# Shaping a nanobody against an EthD domain

The starting design is a nanobody (VHH) that sits against a mostly helical surface of an EthD domain-containing protein from Winogradskyella. All structures and changes in binding here are predictions, not measurements.

Target sequence: MFKISVLYNNPENPSAFDAYYKEKHMPLVNQIEGLLNFELTRISSGPGGSPTDYYLLAELYFRDEEQMHESMGSPEGQATVDDLANFASAGVQIMVGKTVEW

Starting nanobody: QVQLVESGGGLVQAGGTLKLSCAASGSFDSIGNVAWYRQAPGKQRELVASILEGLSDYYADSVKGRFTISKDNAENTLYLRMNSLKPEDTAVYYCKARAILRGKGDFYWGQGTQVTVSS

Structure prediction before any mutation:
Amino acid sequence: MFKISVLYNNPENPSAFDAYYKEKHMPLVNQIEGLLNFELTRISSGPGGSPTDYYLLAELYFRDEEQMHESMGSPEGQATVDDLANFASAGVQIMVGKTVEW
Amino acid sequence: QVQLVESGGGLVQAGGTLKLSCAASGSFDSIGNVAWYRQAPGKQRELVASILEGLSDYYADSVKGRFTISKDNAENTLYLRMNSLKPEDTAVYYCKARAILRGKGDFYWGQGTQVTVSS
């Protein structure tokens, strides 16, 4: 499978970020055809409870690279990307990978 | 509105080269994500190559190493350079592009250009 990982920096207003994500952003993600799975992880700390620069990890799963490009190149996929400017002004890191089965 | 017009198709012998162009015109500030699709007779339209912001460029396995997608932001034109053409590349080729106007984007399709590769 191919995966897009979206790692969000700590927002200035975590409550506003969460509310927007849940109420506005997630509905857009749910409209993406060809998305096999969507996982969200709240990041609260580094090792031993240490501070971290990151707040949320979103992971989008696709069958293969072709499906990823079809899905993200669709109007629904683009709507999710465009929406980042509405709530993720503190920044994001986007990583693309292929899942391995070792 | 936005119009995409493909050009550069035609008849070519196997092993030949073609360069397809797709010129965008109309009301927009910029062209974003772009792709080339093709449809052979009796087959479904398939993604050939794409440039999506934030992702590596995509090529279908059947064209990797032979085709190159590119975009000229100054001319609002996207290209598909096709080398080492094979009869199985025969299809109508369509460009697809996102045109952005005042922060809003819509997708547009060209009318298609025929590529025919003779053996």

Numbering is sequential along each chain, and residues are the binder's unless assigned to the target. In CDR2, S50, L52, L55, S56 and Y58 surround target H69, while framework Y37 and L47 meet target E70. N33 in CDR1 and R98 and F107 in CDR3 converge on target Q78. Each variant is built on, and compared with, the incumbent, the best design so far.

## Variant 1

Problem: Does F107W make the binder less effective?

Solution: Yes, it is predicted to be far less effective. F107 lies against target G73, S74, P75 and Q78, whereas the variant has no reliable placement. Tryptophan may be too bulky for this turn between helices.

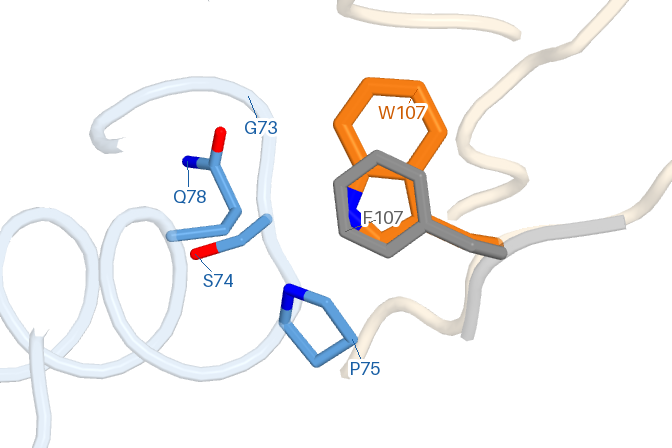
F107W beside target G73, S74, P75 and Q78, with the old side chain gray, the new orange and target residues blue. Each close-up shows one of several predicted models, with close polar atoms joined by dashes; the discussion ignores those that don't recur across predictions.

## Variant 2

Problem: Do L52M, G54P and Y58A improve binding?

Solution: No, the prediction is a large regression, with no convincing pose. L52 covers target H69, M72 and G73, and Y58 covers target E65, E66 and H69. Removing the ring probably costs packing, though methionine or a stiffer CDR2 could also contribute.

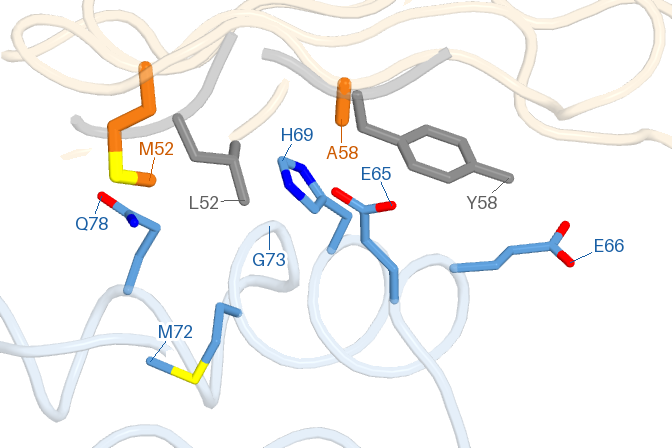
L52M and Y58A, overlaid on the earlier pose, near target E65, H69 and M72.

## Variant 3

Problem: Do L55R, R98N and F107H sacrifice binding strength?

Solution: Yes, predicted strength falls sharply and docking becomes uncertain. Neutral asparagine cannot keep R98's salt bridge to target D82, arginine puts charge where L55 meets target H69, and histidine makes position 107 more polar. Any of these could matter.

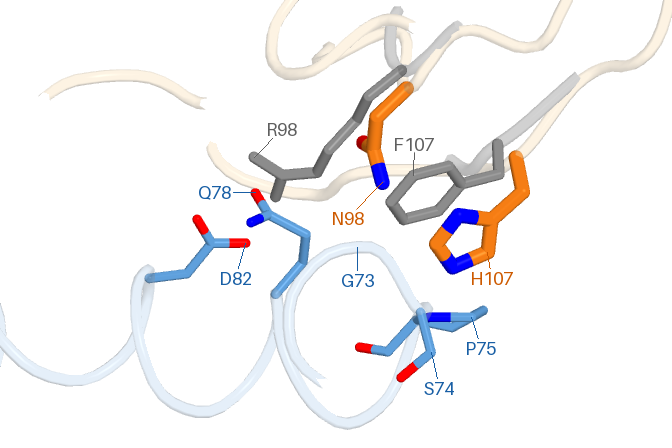
F107H and R98N, overlaid on the earlier pose, near target P75, Q78 and D82.

## Variant 4

Problem: Do G54T, L55V and R98Y make the binder less effective?

Solution: Yes, far less effective in the model, which finds no dependable pose. G54 only grazes target V96 and L55 rests on target H69. Losing R98's charge opposite target D82 is one plausible cause.

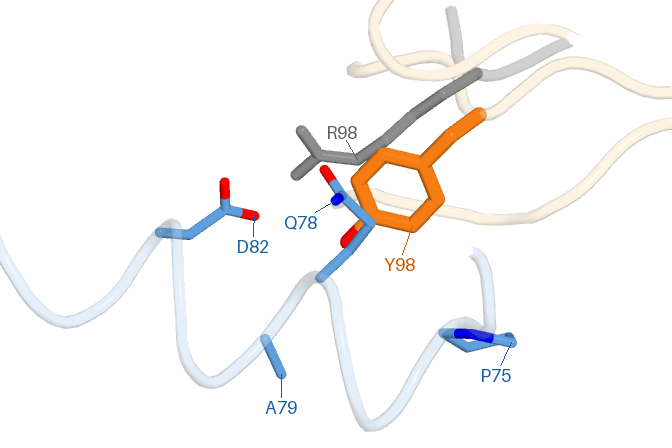
R98Y, overlaid on the earlier pose, near target Q78 and D82.

## Variant 5

Problem: Is S50K with L55T an improvement?

Solution: No, it is a large predicted regression, without a settled placement. S50 hydrogen-bonds to target H69 and L55 leans against it. A long, positive lysine may crowd that histidine, while threonine offers less nonpolar surface.

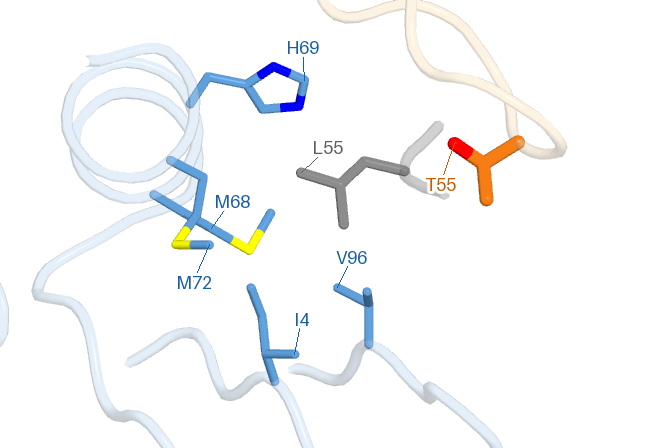
L55T, overlaid on the earlier pose, near target I4, H69 and M72.

## Variant 6

Problem: Do N33D, Y58V and F107R cost binding strength?

Solution: Yes, the computed loss is large and the pose uncertain. The swaps alter N33's hydrogen-bonding group at target Q78 and remove aromatic rings beside target H69 and P75. Lost ring packing is a likely contributor.

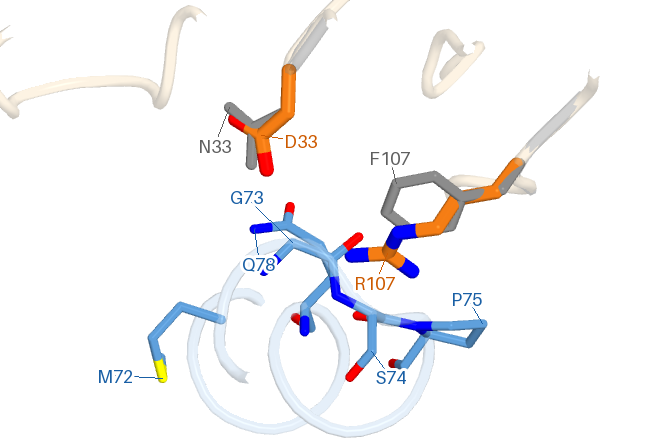
F107R and N33D, overlaid on the earlier pose, near target G73, P75 and Q78.

## Variant 7

Problem: Do G32S and G54L make the binder less effective?

Solution: No, it is predicted to be more effective, and both swaps are kept. Where glycine merely brushes target V96, L54 packs against target V81 and I94, and L55 gains target I4. Position 32 makes no steady contact either way, so added hydrophobic packing is the likelier, though unisolated, explanation.

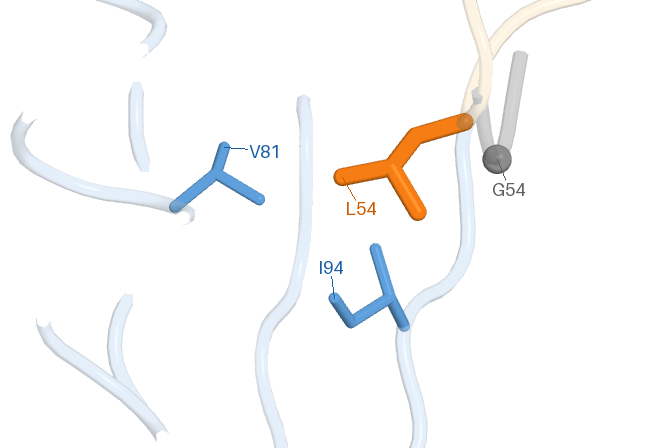
G54L beside target V81 and I94.

## Variant 8

Problem: Do N33Q, L52V and Y58H improve binding?

Solution: No, modelled binding regresses badly, leaving no credible pose. Smaller side chains at 52 and 58 may loosen the fit around target H69, while glutamine may overreach target Q78.

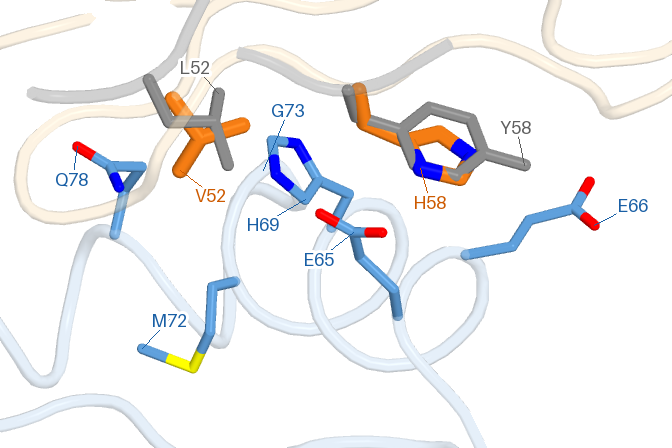
L52V and Y58H near target E65, H69 and M72.

## Variant 9

Problem: Does S56P sacrifice binding strength?

Solution: No, predicted strength improves, and P56 joins the incumbent. The backbone hydrogen bond to target H69 survives, and the proline ring adds packing against target V96. Proline may also steady CDR2.

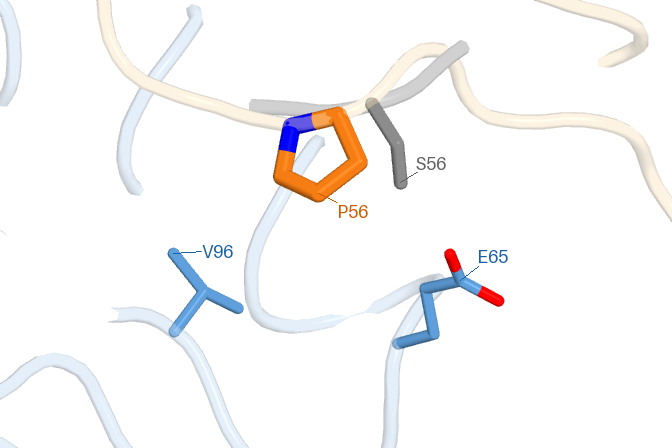
S56P beside target E65 and V96.

## Variant 10

Problem: Do S50N, D57G and R98K make the binder less effective?

Solution: Yes, far less effective, by prediction. N50 still hydrogen-bonds to target H69, and position 57 stays peripheral. K98 keeps the salt bridge to target D82 but loses packing against target Q78. L52 also slips off target H69, and F107 off target G73, suggesting that polar links alone are insufficient.

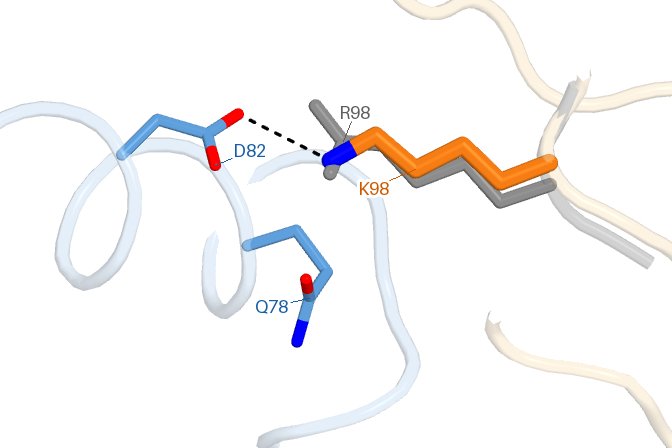
R98K beside target Q78 and D82.

## Variant 11

Problem: Is L55V with R98E an improvement?

Solution: No, a regression is predicted. V55 trades target M72 for target M68 and V96. E98 still touches target Q78 but places negative charge near target D82, probably turning attraction into repulsion. Framework K64 also loses its salt bridge to target E65.

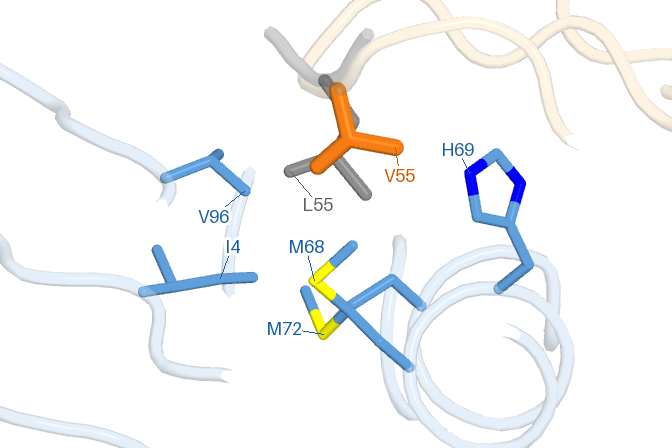
L55V among target I4, M68, H69, M72 and V96.

## Variant 12

Problem: Do N33A, E53P and L101Y sacrifice binding strength?

Solution: No, computed strength improves, and all three carry forward. A33 keeps packing against target Q78 without the hydrogen bond, P53 only skims target Q78 and V81, and position 101 still lacks steady contact. L55 loses target H69. These contacts do not explain the gain.

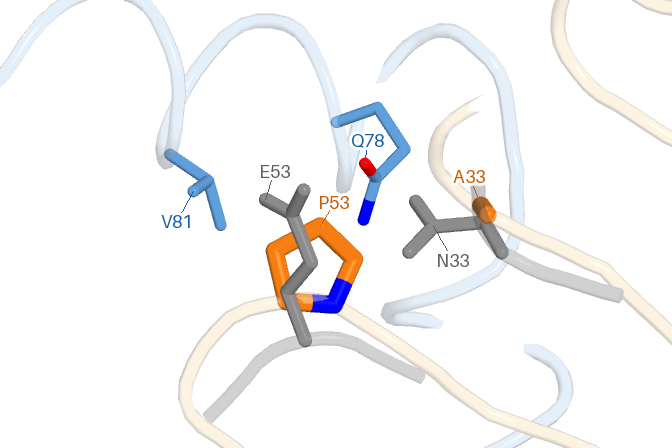
N33A and E53P near target Q78 and V81.

## Variant 13

Problem: Do L54N, D57N and Y58T make the binder less effective?

Solution: Yes, it is expected to be far less effective, and no trustworthy pose emerges. D57 hardly engages the target, so suspicion falls on putting a polar group against target V81 and I94 and removing the ring beside target E65, E66 and H69.

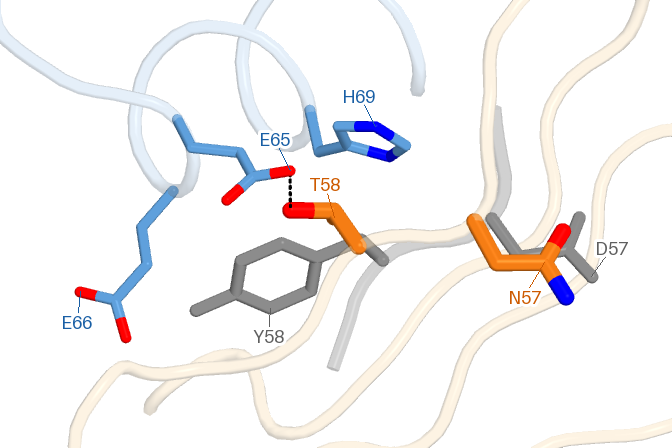
Y58T and D57N near target E65, E66 and H69.

## Variant 14

Problem: Do P53Y and F107L improve binding?

Solution: No, predicted binding regresses. Position 53 remains marginal, while L107 holds target S74 and P75 but loses target G73 and Q78. L54 leaves target V81, K64 loses its salt bridge, and K96 its hydrogen bond to the target G73 backbone. The whole fit may have loosened.

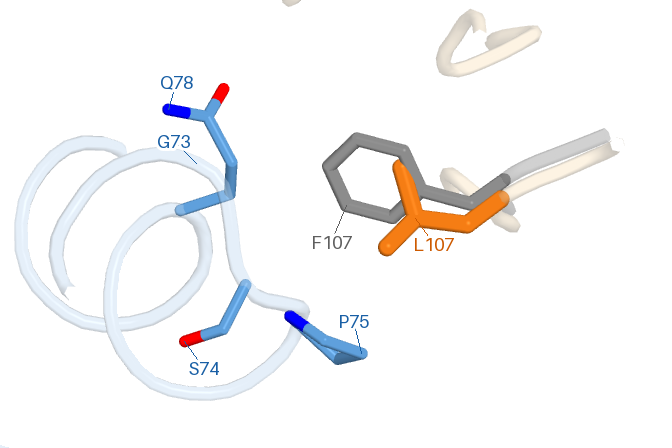
F107L beside target G73, S74, P75 and Q78.

## Variant 15

Problem: Do S30Y, A33N and P53E cost binding strength?

Solution: Yes, modelled strength drops. N33 recovers its hydrogen bond to target Q78 in place of packing, L55 regains target H69, and neither Y30 nor E53 makes steady contact. Restoring a hydrogen bond need not help; losing proline's rigidity might outweigh it.

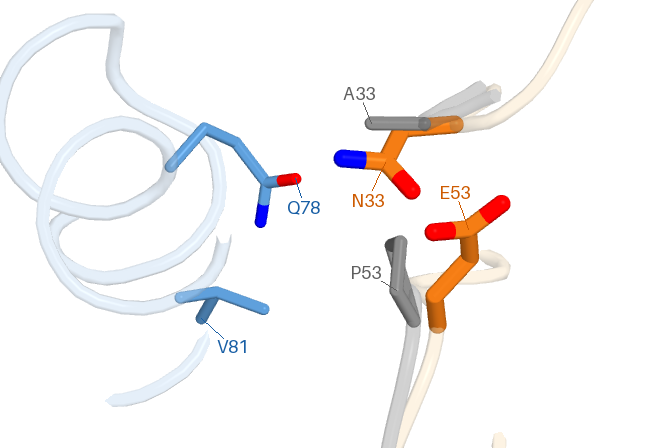
A33N and P53E near target Q78 and V81.

## Variant 16

Problem: Do S50N, P56I and Y58S make the binder less effective?

Solution: Yes, it is predicted to be much less effective, with its placement unresolved. All three positions touch target H69 in the incumbent. Removing both proline's constraint and tyrosine's broad face plausibly unsettles CDR2.

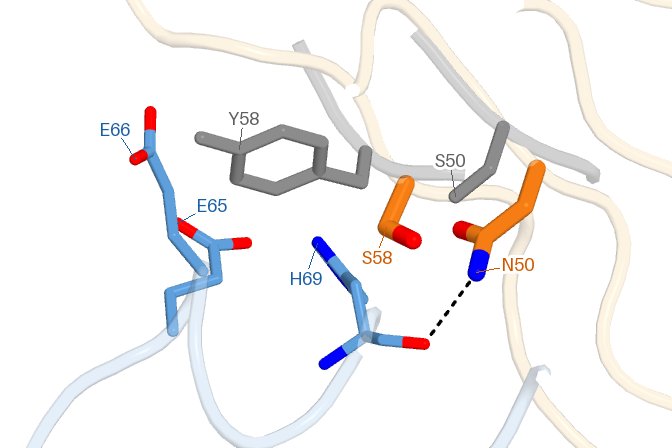
Y58S and S50N near target E65, E66 and H69.

## Variant 17

Problem: Is L54P with P56S an improvement?

Solution: No, it is a large computed regression. P54 keeps target I94 but loses target V81, while S56 gives up target V96 and the backbone bond to target H69. New L55 contacts with target M68 and H69 apparently cannot compensate.

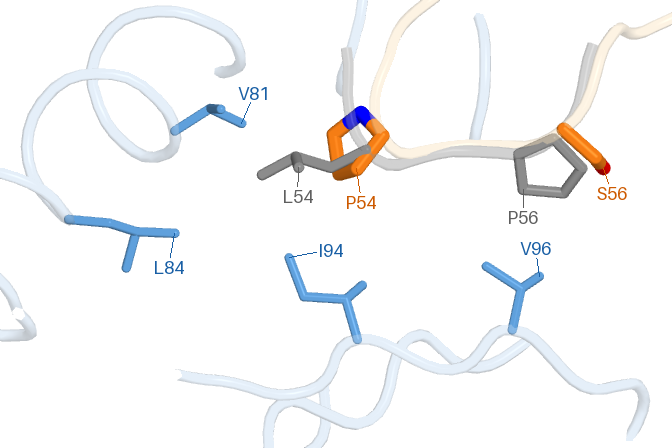
L54P and P56S near target V81, L84, I94 and V96.

## Variant 18

Problem: Do L52F and Y58E sacrifice binding strength?

Solution: Yes, predicted strength drops steeply, with no reliable docking. Phenylalanine may overfill leucine's place against target H69, M72 and G73, and glutamate may be repelled by target E65 and E66.

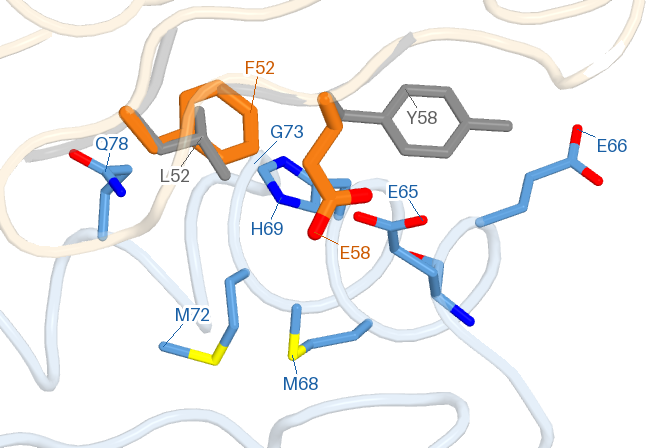
Y58E and L52F, overlaid on the earlier pose, near target E65, E66, H69 and M72.

## Variant 19

Problem: Do F28I, S30Y and S50D make the binder less effective?

Solution: No, it is predicted to be more effective, and all three are kept. Positions 28 and 30 have no steady target contact. D50 retains the hydrogen bond to target H69 and now packs against it, as do L47 and L55. A carboxylate may suit histidine well, though its effect is not isolated.

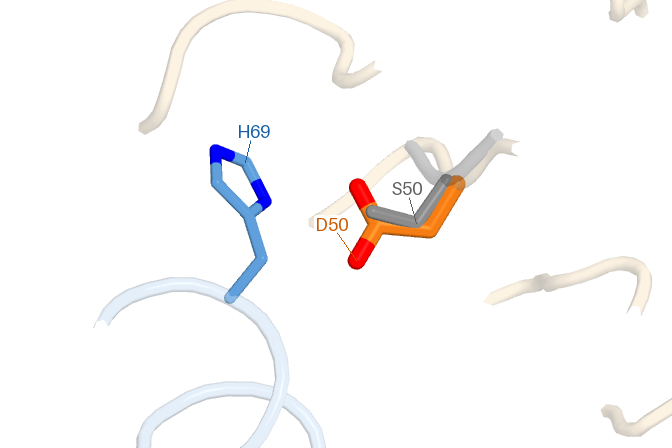
S50D beside target H69.

## What this target wants

Variant 19 is the best design, predicted to bind far better than the start, with a confidently modelled interface. It carries F28I, S30Y, G32S, N33A, S50D, E53P, G54L, S56P and L101Y.

Final nanobody: QVQLVESGGGLVQAGGTLKLSCAASGSIDYISAVAWYRQAPGKQRELVADILPLLPDYYADSVKGRFTISKDNAENTLYLRMNSLKPEDTAVYYCKARAIYRGKGDFYWGQGTQVTVSS

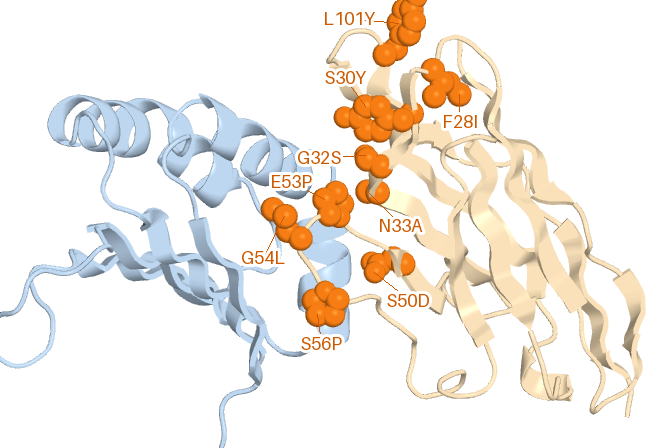
The final complex, with the target pale blue, the binder pale orange and side chains changed from the start as orange spheres.

The predictions favor a largely hydrophobic CDR2: leucine at 54 against target V81 and I94, leucine at 55 against target I4, H69 and M72, and proline at 56 against target V96. Around target H69, they favor leucine at 52, tyrosine at 58 and a short hydrogen-bonding residue such as aspartate at 50. Alanine at 33 and proline at 53 are favored as part of a group.

In CDR3, the preferred residues are phenylalanine at 107, spanning target G73 to Q78, and arginine at 98, which both packs against target Q78 and pairs with target D82. Y37, K64 and K96 supply polar links to target E70, E65 and G73, respectively.

The predictions disfavor tryptophan at 107. They also argue against removing the tyrosine at 58, resizing 52, or placing acidic side chains beside target E65, E66 or D82, although these cautions rest on combined swaps.